# Tuning a nanobody against a DUF7683 protein

The target is a DUF7683 domain-containing protein from Tellurirhabdus.

Target sequence: MALDTEDPGPIQRVVSVFEKESSQFVKLIPLQHFSLEKYKATFDVPANDPSMHEFYEISPEHMPLFRDENIGFAFDEHIYYVECARIEKESSA

Starting nanobody, numbered sequentially along the chain: QVQLQESGGGLVQPGGSLRLSCAASGSSISGKQMGWYRQAPGKQREPVAISNPDGSTEYAEPVKGRFTISRDNAQNKVYLQMNSLKPEDTAVYYCWLFDRSRFTLSWGQGTQVTVSS

Predicted starting complex, target first:
């Protein structure tokens, strides 16, 4: 399964969604089109996080990156982050 | 740790129906975001139907009115009822689950759906 071939190891790039007033988690949206190069050109990524493993708040200036993701941004109600979720490996638990 | 196993795929004629099942083990599905993605040959994986912890559901535009996601918490399963199937629905369908407490995603191995006359 080729979920995100540009990520190192078993990580899924996602958008996490939170309510602005309460900070309650709303939902996770797996990204369909992640490109480390394009994201680093748009977000202010510090030198000590060259693979964007930290979380990054999305603002209106970042919208060109998400046009093909079918995300209904509502910045007056929600806060959005680009971040990594780990992919659970099959276990014998 | 959660394991997901899809079933119910197969070959069906246009206009037909299929019901996909996703059996979860290793954790309860109650309170977790779950859903279905699909990947057609030569295309990128795309969302199909999402079931949120609050009971709300979301559908991709091409499947609205034709597909229905549902849960059975007692059997620890999620379903995708697919009606009025079209050739463009041909894909491998993947079940997924997000566990917020561990911030992890689990994916099933996929089940093939082929719509062809």
């Amino acid at each position: 399964m080729a979920l995100d071939t540009e990520d190192p190891g078993p990580i899924q790039r996602v958008v996490s969604v939170f309510e602005k007033e309460s900070s309650q988690f709303v939902k996770l949206i797996p990204l369909q089109h992640f490109s480390l190069e394009k994201y680093k050109a748009t977000f202010d990524v510090p030198a000590n996080d060259p693979s964007m493993h930290e979380f990054y708040e999305i603002s209106p200036e970042h919208m060109p990156l998400f046009r093909d993701e079918n995300i209904g941004f509502a910045f007056d109600e929600h806060i959005y982050y680009v971040e990594c979720a780990r992919i659970e490996k099959e276990s014998s638990a | 740790q959660v394991q997901l196993q899809e079933s119910g795929g197969g070959l069906v004629q246009p206009g037909g129906s299929l019901r996909l099942s996703c059996a979860a083990s290793g954790s309860s599905i109650s309170g977790k975001q779950m859903g279905w993605y699909r990947q057609a040959p030569g295309k990128q994986r795309e969302p199909v139907a999402i079931s949120n912890p609050d009971g709300s559901t979301e559908y991709a535009e091409p499947v609205k009115g034709r597909f229905t996601i549902s849960r059975d918490n007692a059997q620890n399963k999620v379903y995708l009822q697919m009606n009025s199937l079209k050739p463009e629905d041909t894909a491998v369908y993947y079940c997924w689950l997000f566990d917020r407490s561990r911030f992890t995603l689990s994916w099933g191995q996929g089940t093939q759906v082929t719509v062809s006359s």

All structures and binding effects described here were computed, not measured.

## Step 1

The predicted affinity conferred by Q to L at position 33, R to T at 100 and F to Y at 103 fell far below that of the running best, the starting nanobody. No reliable pose emerged. In the starting complex, binder Q33 in CDR1 lay against target K27 and hydrogen-bonded to the backbone of target L28, a bond that leucine's side chain cannot make. In CDR3, R100 rested on target F25, while F103 packed against target L28, E83, C84 and A85. Tyrosine's added hydroxyl may have fitted poorly there, but no single mutation could be blamed.

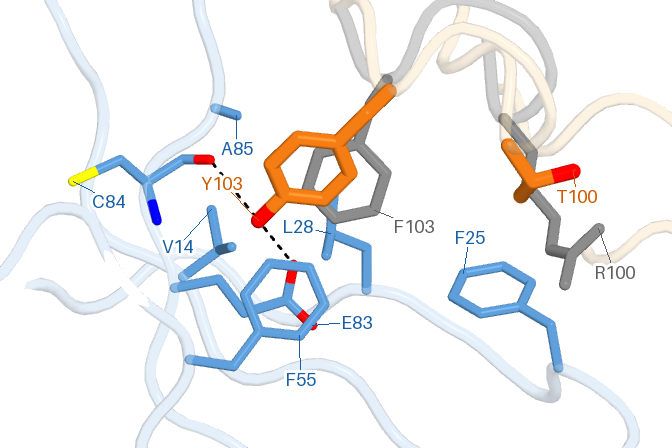
F to Y at 103 and R to T at 100 near target F25, L28, E83 and A85, with old side chains gray, new ones orange and target residues blue. Only one of the repeated predictions is pictured each time, with dashes for its possible hydrogen bonds; the text follows the consensus of the predictions, so the two can differ.

## Step 2

In the mutant with D to N at position 99 and R to Y at 102, both in CDR3, predicted binding was greatly diminished. Position 99 had no stable contact with either side chain. Binder R102 had formed a salt bridge with target E88, whereas the uncharged tyrosine found no lasting partner. The backbone hydrogen bond from framework R45 to target Q32 also vanished. Losing the charge pair was a plausible cause, though an indirect effect of position 99 remained possible.

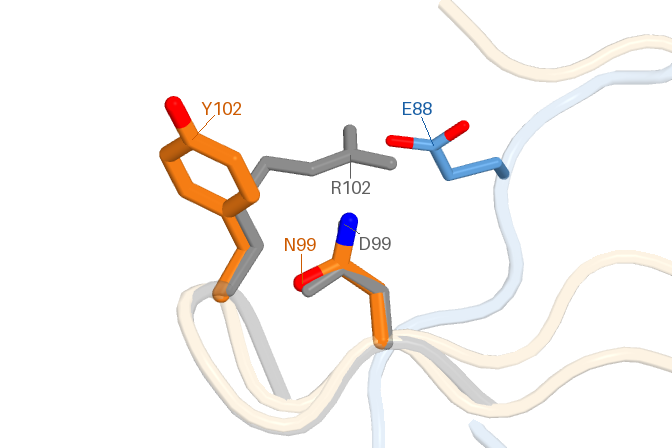
R to Y at 102 and D to N at 99, shown with target E88.

## Step 3

The predicted effect of R to D at position 100 and L to I at 105 was an improvement, and both mutations entered the running best. Binder D100 still lay on target F25. Like the leucine before it, I105 in CDR3 packed against target Q12, L28 and A85 and made backbone-to-backbone hydrogen bonds with target R86 and E88. Neighbouring T104 gained contact with target E88. Isoleucine branches close to the backbone and favors an extended chain, which may have suited this strand-like pairing, but the nearly unchanged contacts did not explain the gain.

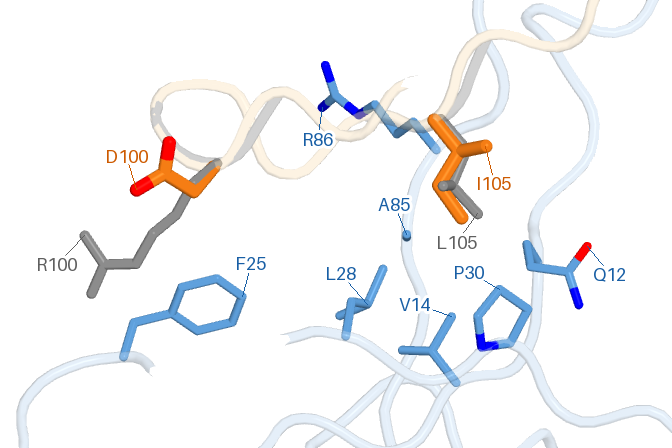
L to I at 105 and R to D at 100, with target Q12, F25, L28, A85 and R86.

## Step 4

The computed affinity conferred by F to Y at position 98, T to S at 104 and S to G at 106 trailed that of the running best by a wide margin. The model could not place this mutant with confidence. In CDR3, F98 had covered the hydrophobic target residues F25 and L28, T104 had leaned on target R86 and E88, and S106 had only grazed target E88. A hydroxyl on the nonpolar patch, a missing methyl group or a more flexible backbone could each have contributed.

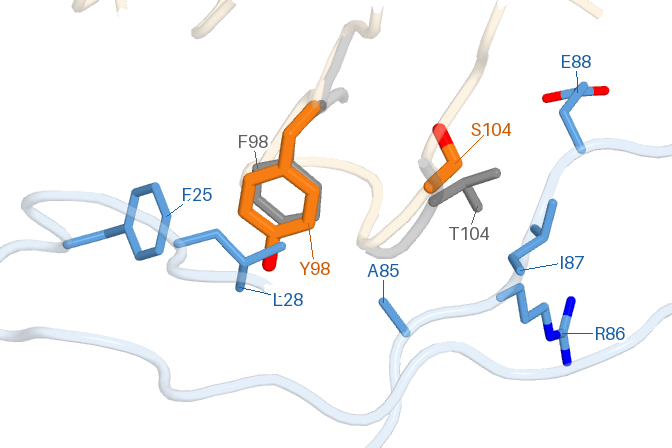
F to Y at 98 and T to S at 104, overlaid on the earlier pose with target F25, L28, R86 and E88.

## Step 5

With F to L at position 98, R to Y at 102 and F to E at 103, modelled binding was sharply diminished. No dependable pose was found. The mutations removed both aromatic rings that had packed against target L28, along with the arginine that paired with target E88. Glutamate at 103 would also have brought a negative charge close to target E83, a likely source of repulsion.

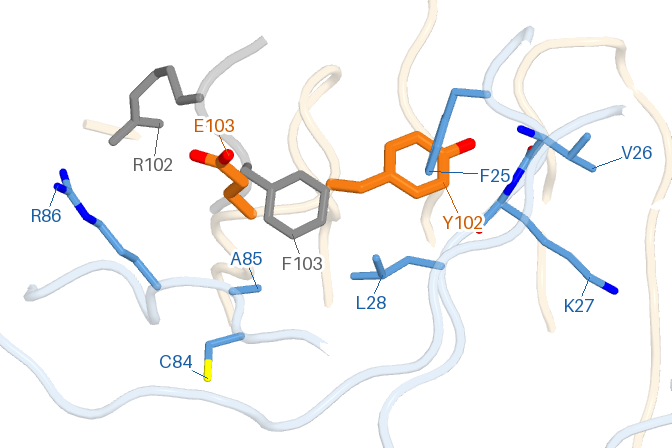
F to E at 103 and R to Y at 102, overlaid on the earlier pose with target F25, L28, A85 and R86.

## Step 6

The predicted effect of Q to E at position 33 and I to L at 105, judged against the running best, was a large reduction. The binding pose became uncertain. Leucine had made the same contacts as isoleucine in the starting design, so suspicion fell mainly on position 33. Glutamate might seem a good partner for target K27, but it lacks glutamine's hydrogen-bond donor, which may have been needed for the backbone of target L28.

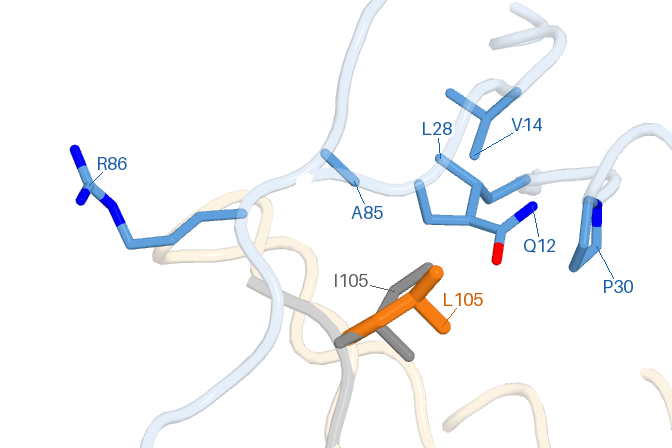
I to L at 105 among target Q12, L28, P30, A85 and R86.

## Step 7

The expected affinity conferred by Q to W at position 33 and S to R at 106 lay well below that of the running best. No trustworthy complex was obtained. Tryptophan is much bulkier than glutamine and may not have fitted against target K27 and L28. Arginine could in principle have paired with target E88, which binder S106 only brushed, but any such benefit went unseen.

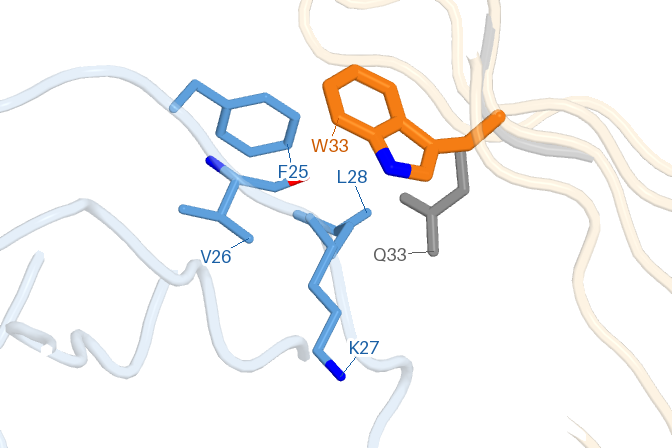
Q to W at 33, overlaid on the earlier pose with target F25, V26, K27 and L28.

## Step 8

In the mutant carrying P to L at position 53 and F to P at 98, predicted binding was severely weakened. Its placement on the target was unresolved. Binder P53 in CDR2 had made only marginal contact with target V26, while F98 had packed on target F25 and L28. Proline at 98 removed that ring and restricted the backbone, so it may have disturbed both the packing and the shape of CDR3.

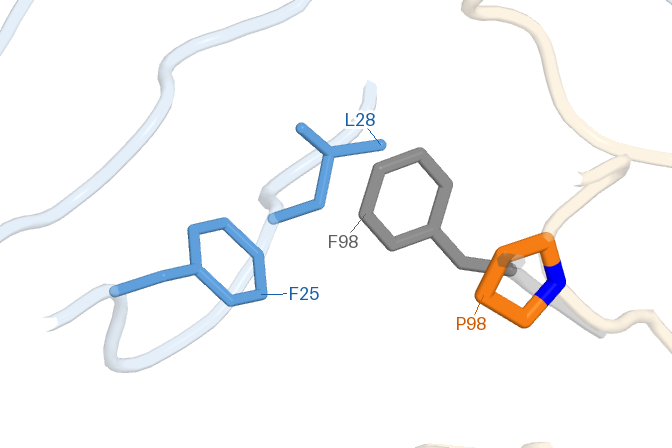
F to P at 98, overlaid on the earlier pose with target F25 and L28.

## Step 9

The computed effect of F to L at position 103 and S to T at 106 was a steep reduction in binding. Binder L103 kept the backbone hydrogen bond with target R86 but lost the ring's packing against target L28, E83, C84 and A85. Threonine at 106 skimmed target E88 just as serine had. This suggested that hydrophobicity alone was not enough at 103, and that the site called for a broad side chain.

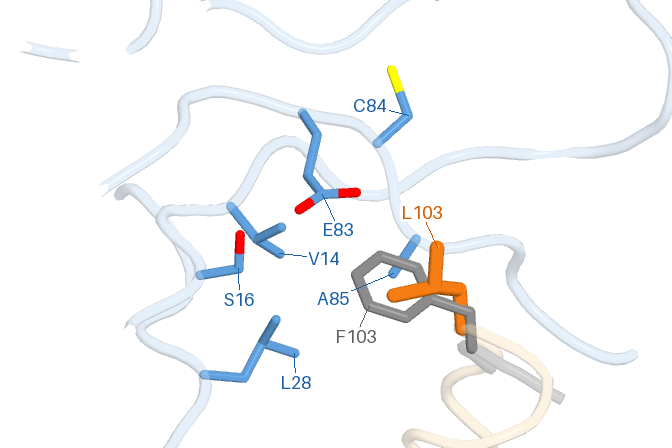
F to L at 103, with target L28, E83, C84 and A85.

## Step 10

The predicted affinity conferred by F to D at position 103 and I to F at 105 fell far short of that of the running best. The mutant had no convincing pose. Aspartate replaced a large ring with a small negative group near target E83. Phenylalanine may meanwhile have crowded the space that binder I105 had filled between target Q12, L28 and A85.

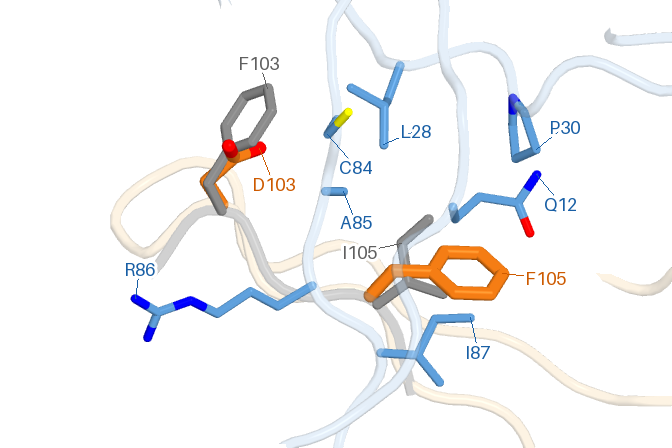
I to F at 105 and F to D at 103, overlaid on the earlier pose with target Q12, L28, A85 and R86.

## Step 11

With P to Y at position 53, I to Y at 105 and S to V at 106, expected binding was strongly diminished. The model did not settle on a pose. Binder positions 53 and 106 had been peripheral, at target V26 and E88, whereas I105 had supplied both packing and backbone bonds. As in step 10, an aromatic ring at 105 may have been too large, although neither step tested it alone.

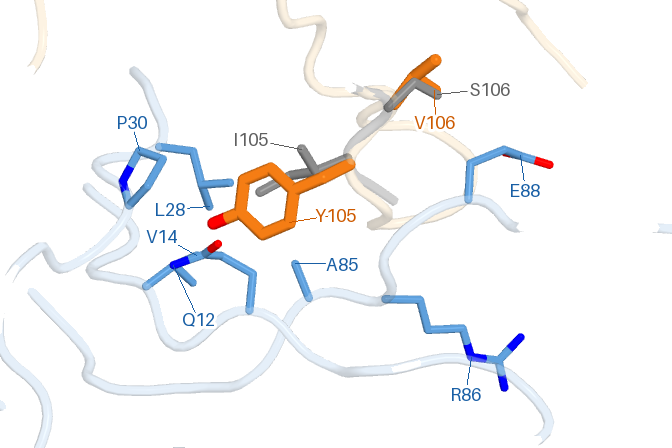
I to Y at 105 and S to V at 106, overlaid on the earlier pose with target Q12, L28, A85 and E88.

## Step 12

The modelled effect of F to H at position 103 and I to M at 105 on binding was a large reduction. Binder H103 hydrogen-bonded to target E83 and the C84 backbone and still touched A85, but lost target L28. M105 kept target Q12 and L28 and traded A85 for P30. Both residues retained their backbone bonds, and framework Y37 gained a hydrogen bond to the backbone of target P30. The added polar bonds apparently did not compensate for a smaller ring and a more flexible side chain.

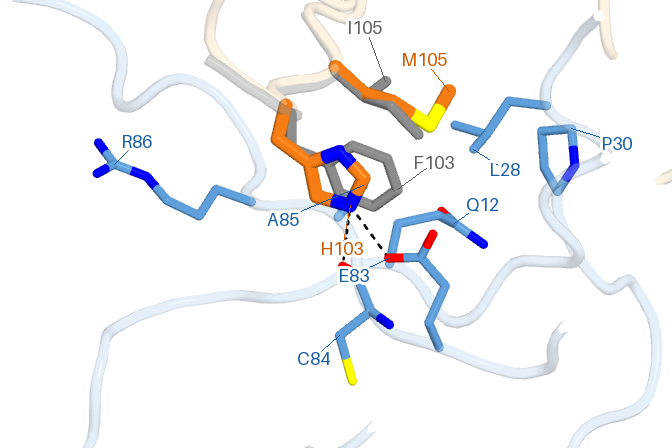
I to M at 105 and F to H at 103, with target Q12, L28, P30, E83 and C84.

## Step 13

The predicted affinity conferred by W to L at position 96 and S to N at 106 trailed that of the running best. Binder W96 in CDR3 had packed on target P30, which leucine hardly reached. N106 made fuller contact with target E88, while framework Q1 shifted from target E88 to E90. Proline rings stack well on aromatic faces, so losing that contact may have outweighed the gain at the edge.

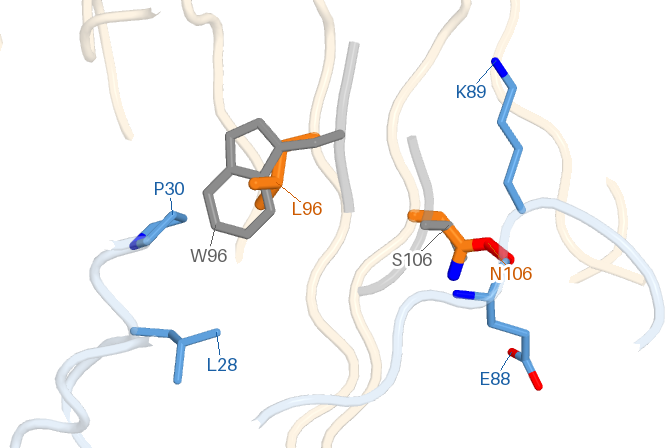
W to L at 96 and S to N at 106, with target L28, P30, E88 and K89.

## Step 14

In the mutant with K to L at position 32 and D to R at 100, predicted binding was enhanced, and it became the running best. Position 32 in CDR1 had no persistent target contact before or after, and the restored R100 lay on target F25 as aspartate had. Elsewhere, framework Q3 gained a hydrogen bond to target S91, and CDR2 residues N52 and E58 packed against target K27. Removing a positive charge next to binder Q33 may have eased the approach to that lysine, but the contacts did not show which mutation helped.

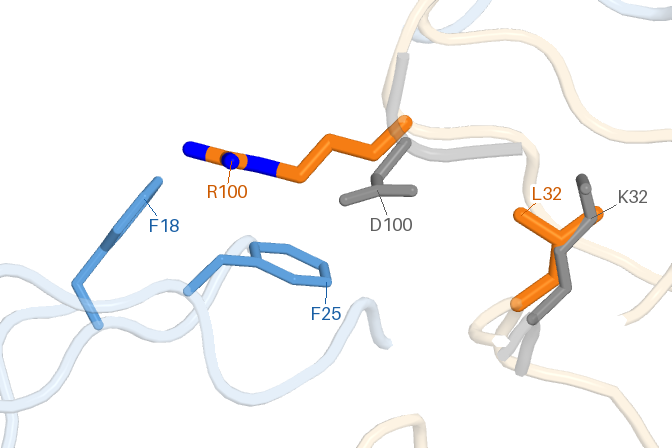
D to R at 100 and K to L at 32, with target F18 and F25.

## Step 15

The predicted effect of I to V at position 29, R to D at 100 and F to W at 103 was an improvement, and all three were carried forward. Position 29 in CDR1 remained without stable contact, and position 100 stayed on target F25. Binder W103 kept the packing on target E83 and A85 and the backbone bond with R86, while extending to target S16, F18 and F25. It also hydrogen-bonded to target E83 and the C84 backbone, and framework Q1 gained a bond to the backbone of target K89.

Tryptophan combines a ring NH, like histidine's, with a much larger nonpolar face. That made it the likeliest source of the gain, though it was never tested alone.

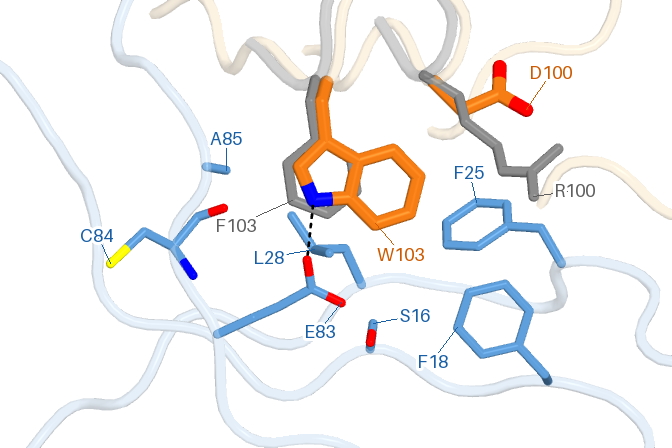
F to W at 103 and R to D at 100, with target S16, F18, F25, E83 and C84.

## Step 16

The computed affinity conferred by Q to Y at position 33, N to E at 52 and T to W at 104 was far below that of the running best. No pose could be assigned reliably. Binder Q33 and N52 had both lain against target K27, with Q33 also packing on and bonding to target L28, while T104 had rested on target R86 and E88. The two large rings may have overfilled these sites, negating any attraction between the new glutamate and target K27.

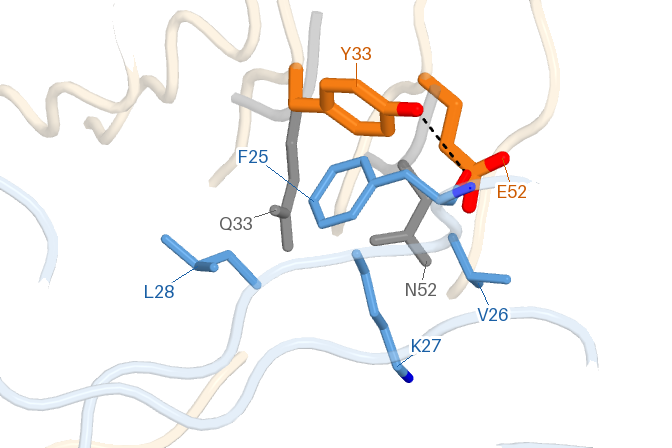
Q to Y at 33 and N to E at 52, with target F25, V26, K27 and L28.

## Step 17

With P to E at position 53, W to F at 103 and I to L at 105, predicted binding was greatly diminished. Binder E53 touched target F25, where proline had only skirted V26, and framework P47 regained contact with target Q32. L105 matched isoleucine's contacts. F103 packed on target L28 and the stretch from E83 to A85, but gave up target S16, F18 and F25 and both side-chain hydrogen bonds. This supported a role for tryptophan, without excluding a cost from the other two mutations.

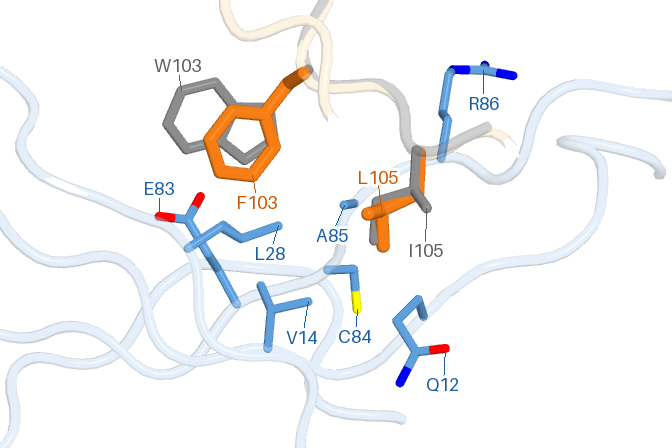
W to F at 103 and I to L at 105, with target Q12, L28, E83, A85 and R86.

## The resulting design

The overall best design came from step 15. It had a confidently modelled interface and was predicted to bind far better than the start. It carried I to V at position 29, K to L at 32, R to D at 100, F to W at 103 and L to I at 105.

Final sequence: QVQLQESGGGLVQPGGSLRLSCAASGSSVSGLQMGWYRQAPGKQREPVAISNPDGSTEYAEPVKGRFTISRDNAQNKVYLQMNSLKPEDTAVYYCWLFDDSRWTISWGQGTQVTVSS

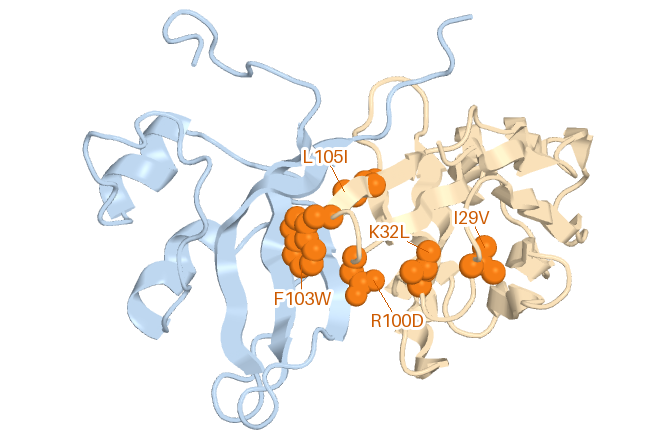
The whole final complex, with the target pale blue, the binder pale orange and side chains that differ from the start as orange spheres.

## What the predictions favor for this target

The predictions favored a CDR3 that pairs its backbone with target R86 and E88 through binder positions 103 and 105. Position 103 was best served by tryptophan, which packed on target S16, F18, F25 and A85 while bonding to E83 and C84. Position 105 suited a branched aliphatic residue, isoleucine in the best design, against target Q12, L28 and A85.

Around that core, the favored designs kept binder F98 on target F25 and L28, W96 on target P30, T104 on target R86 and E88, and a positive R102 beside target E88. Binder Q33 bonded to the backbone of target L28, while N52 and the negative E58 met target K27. Position 100 accepted either charge.

Because mutations always came in groups, the warnings are inferences. The predictions disfavored smaller or acidic residues at 103, tyrosine at 102 or 103, aromatic rings at 105, and replacing Q33, W96 or F98. Extra hydrogen bonds or peripheral contacts did not rescue predicted binding when central packing was lost.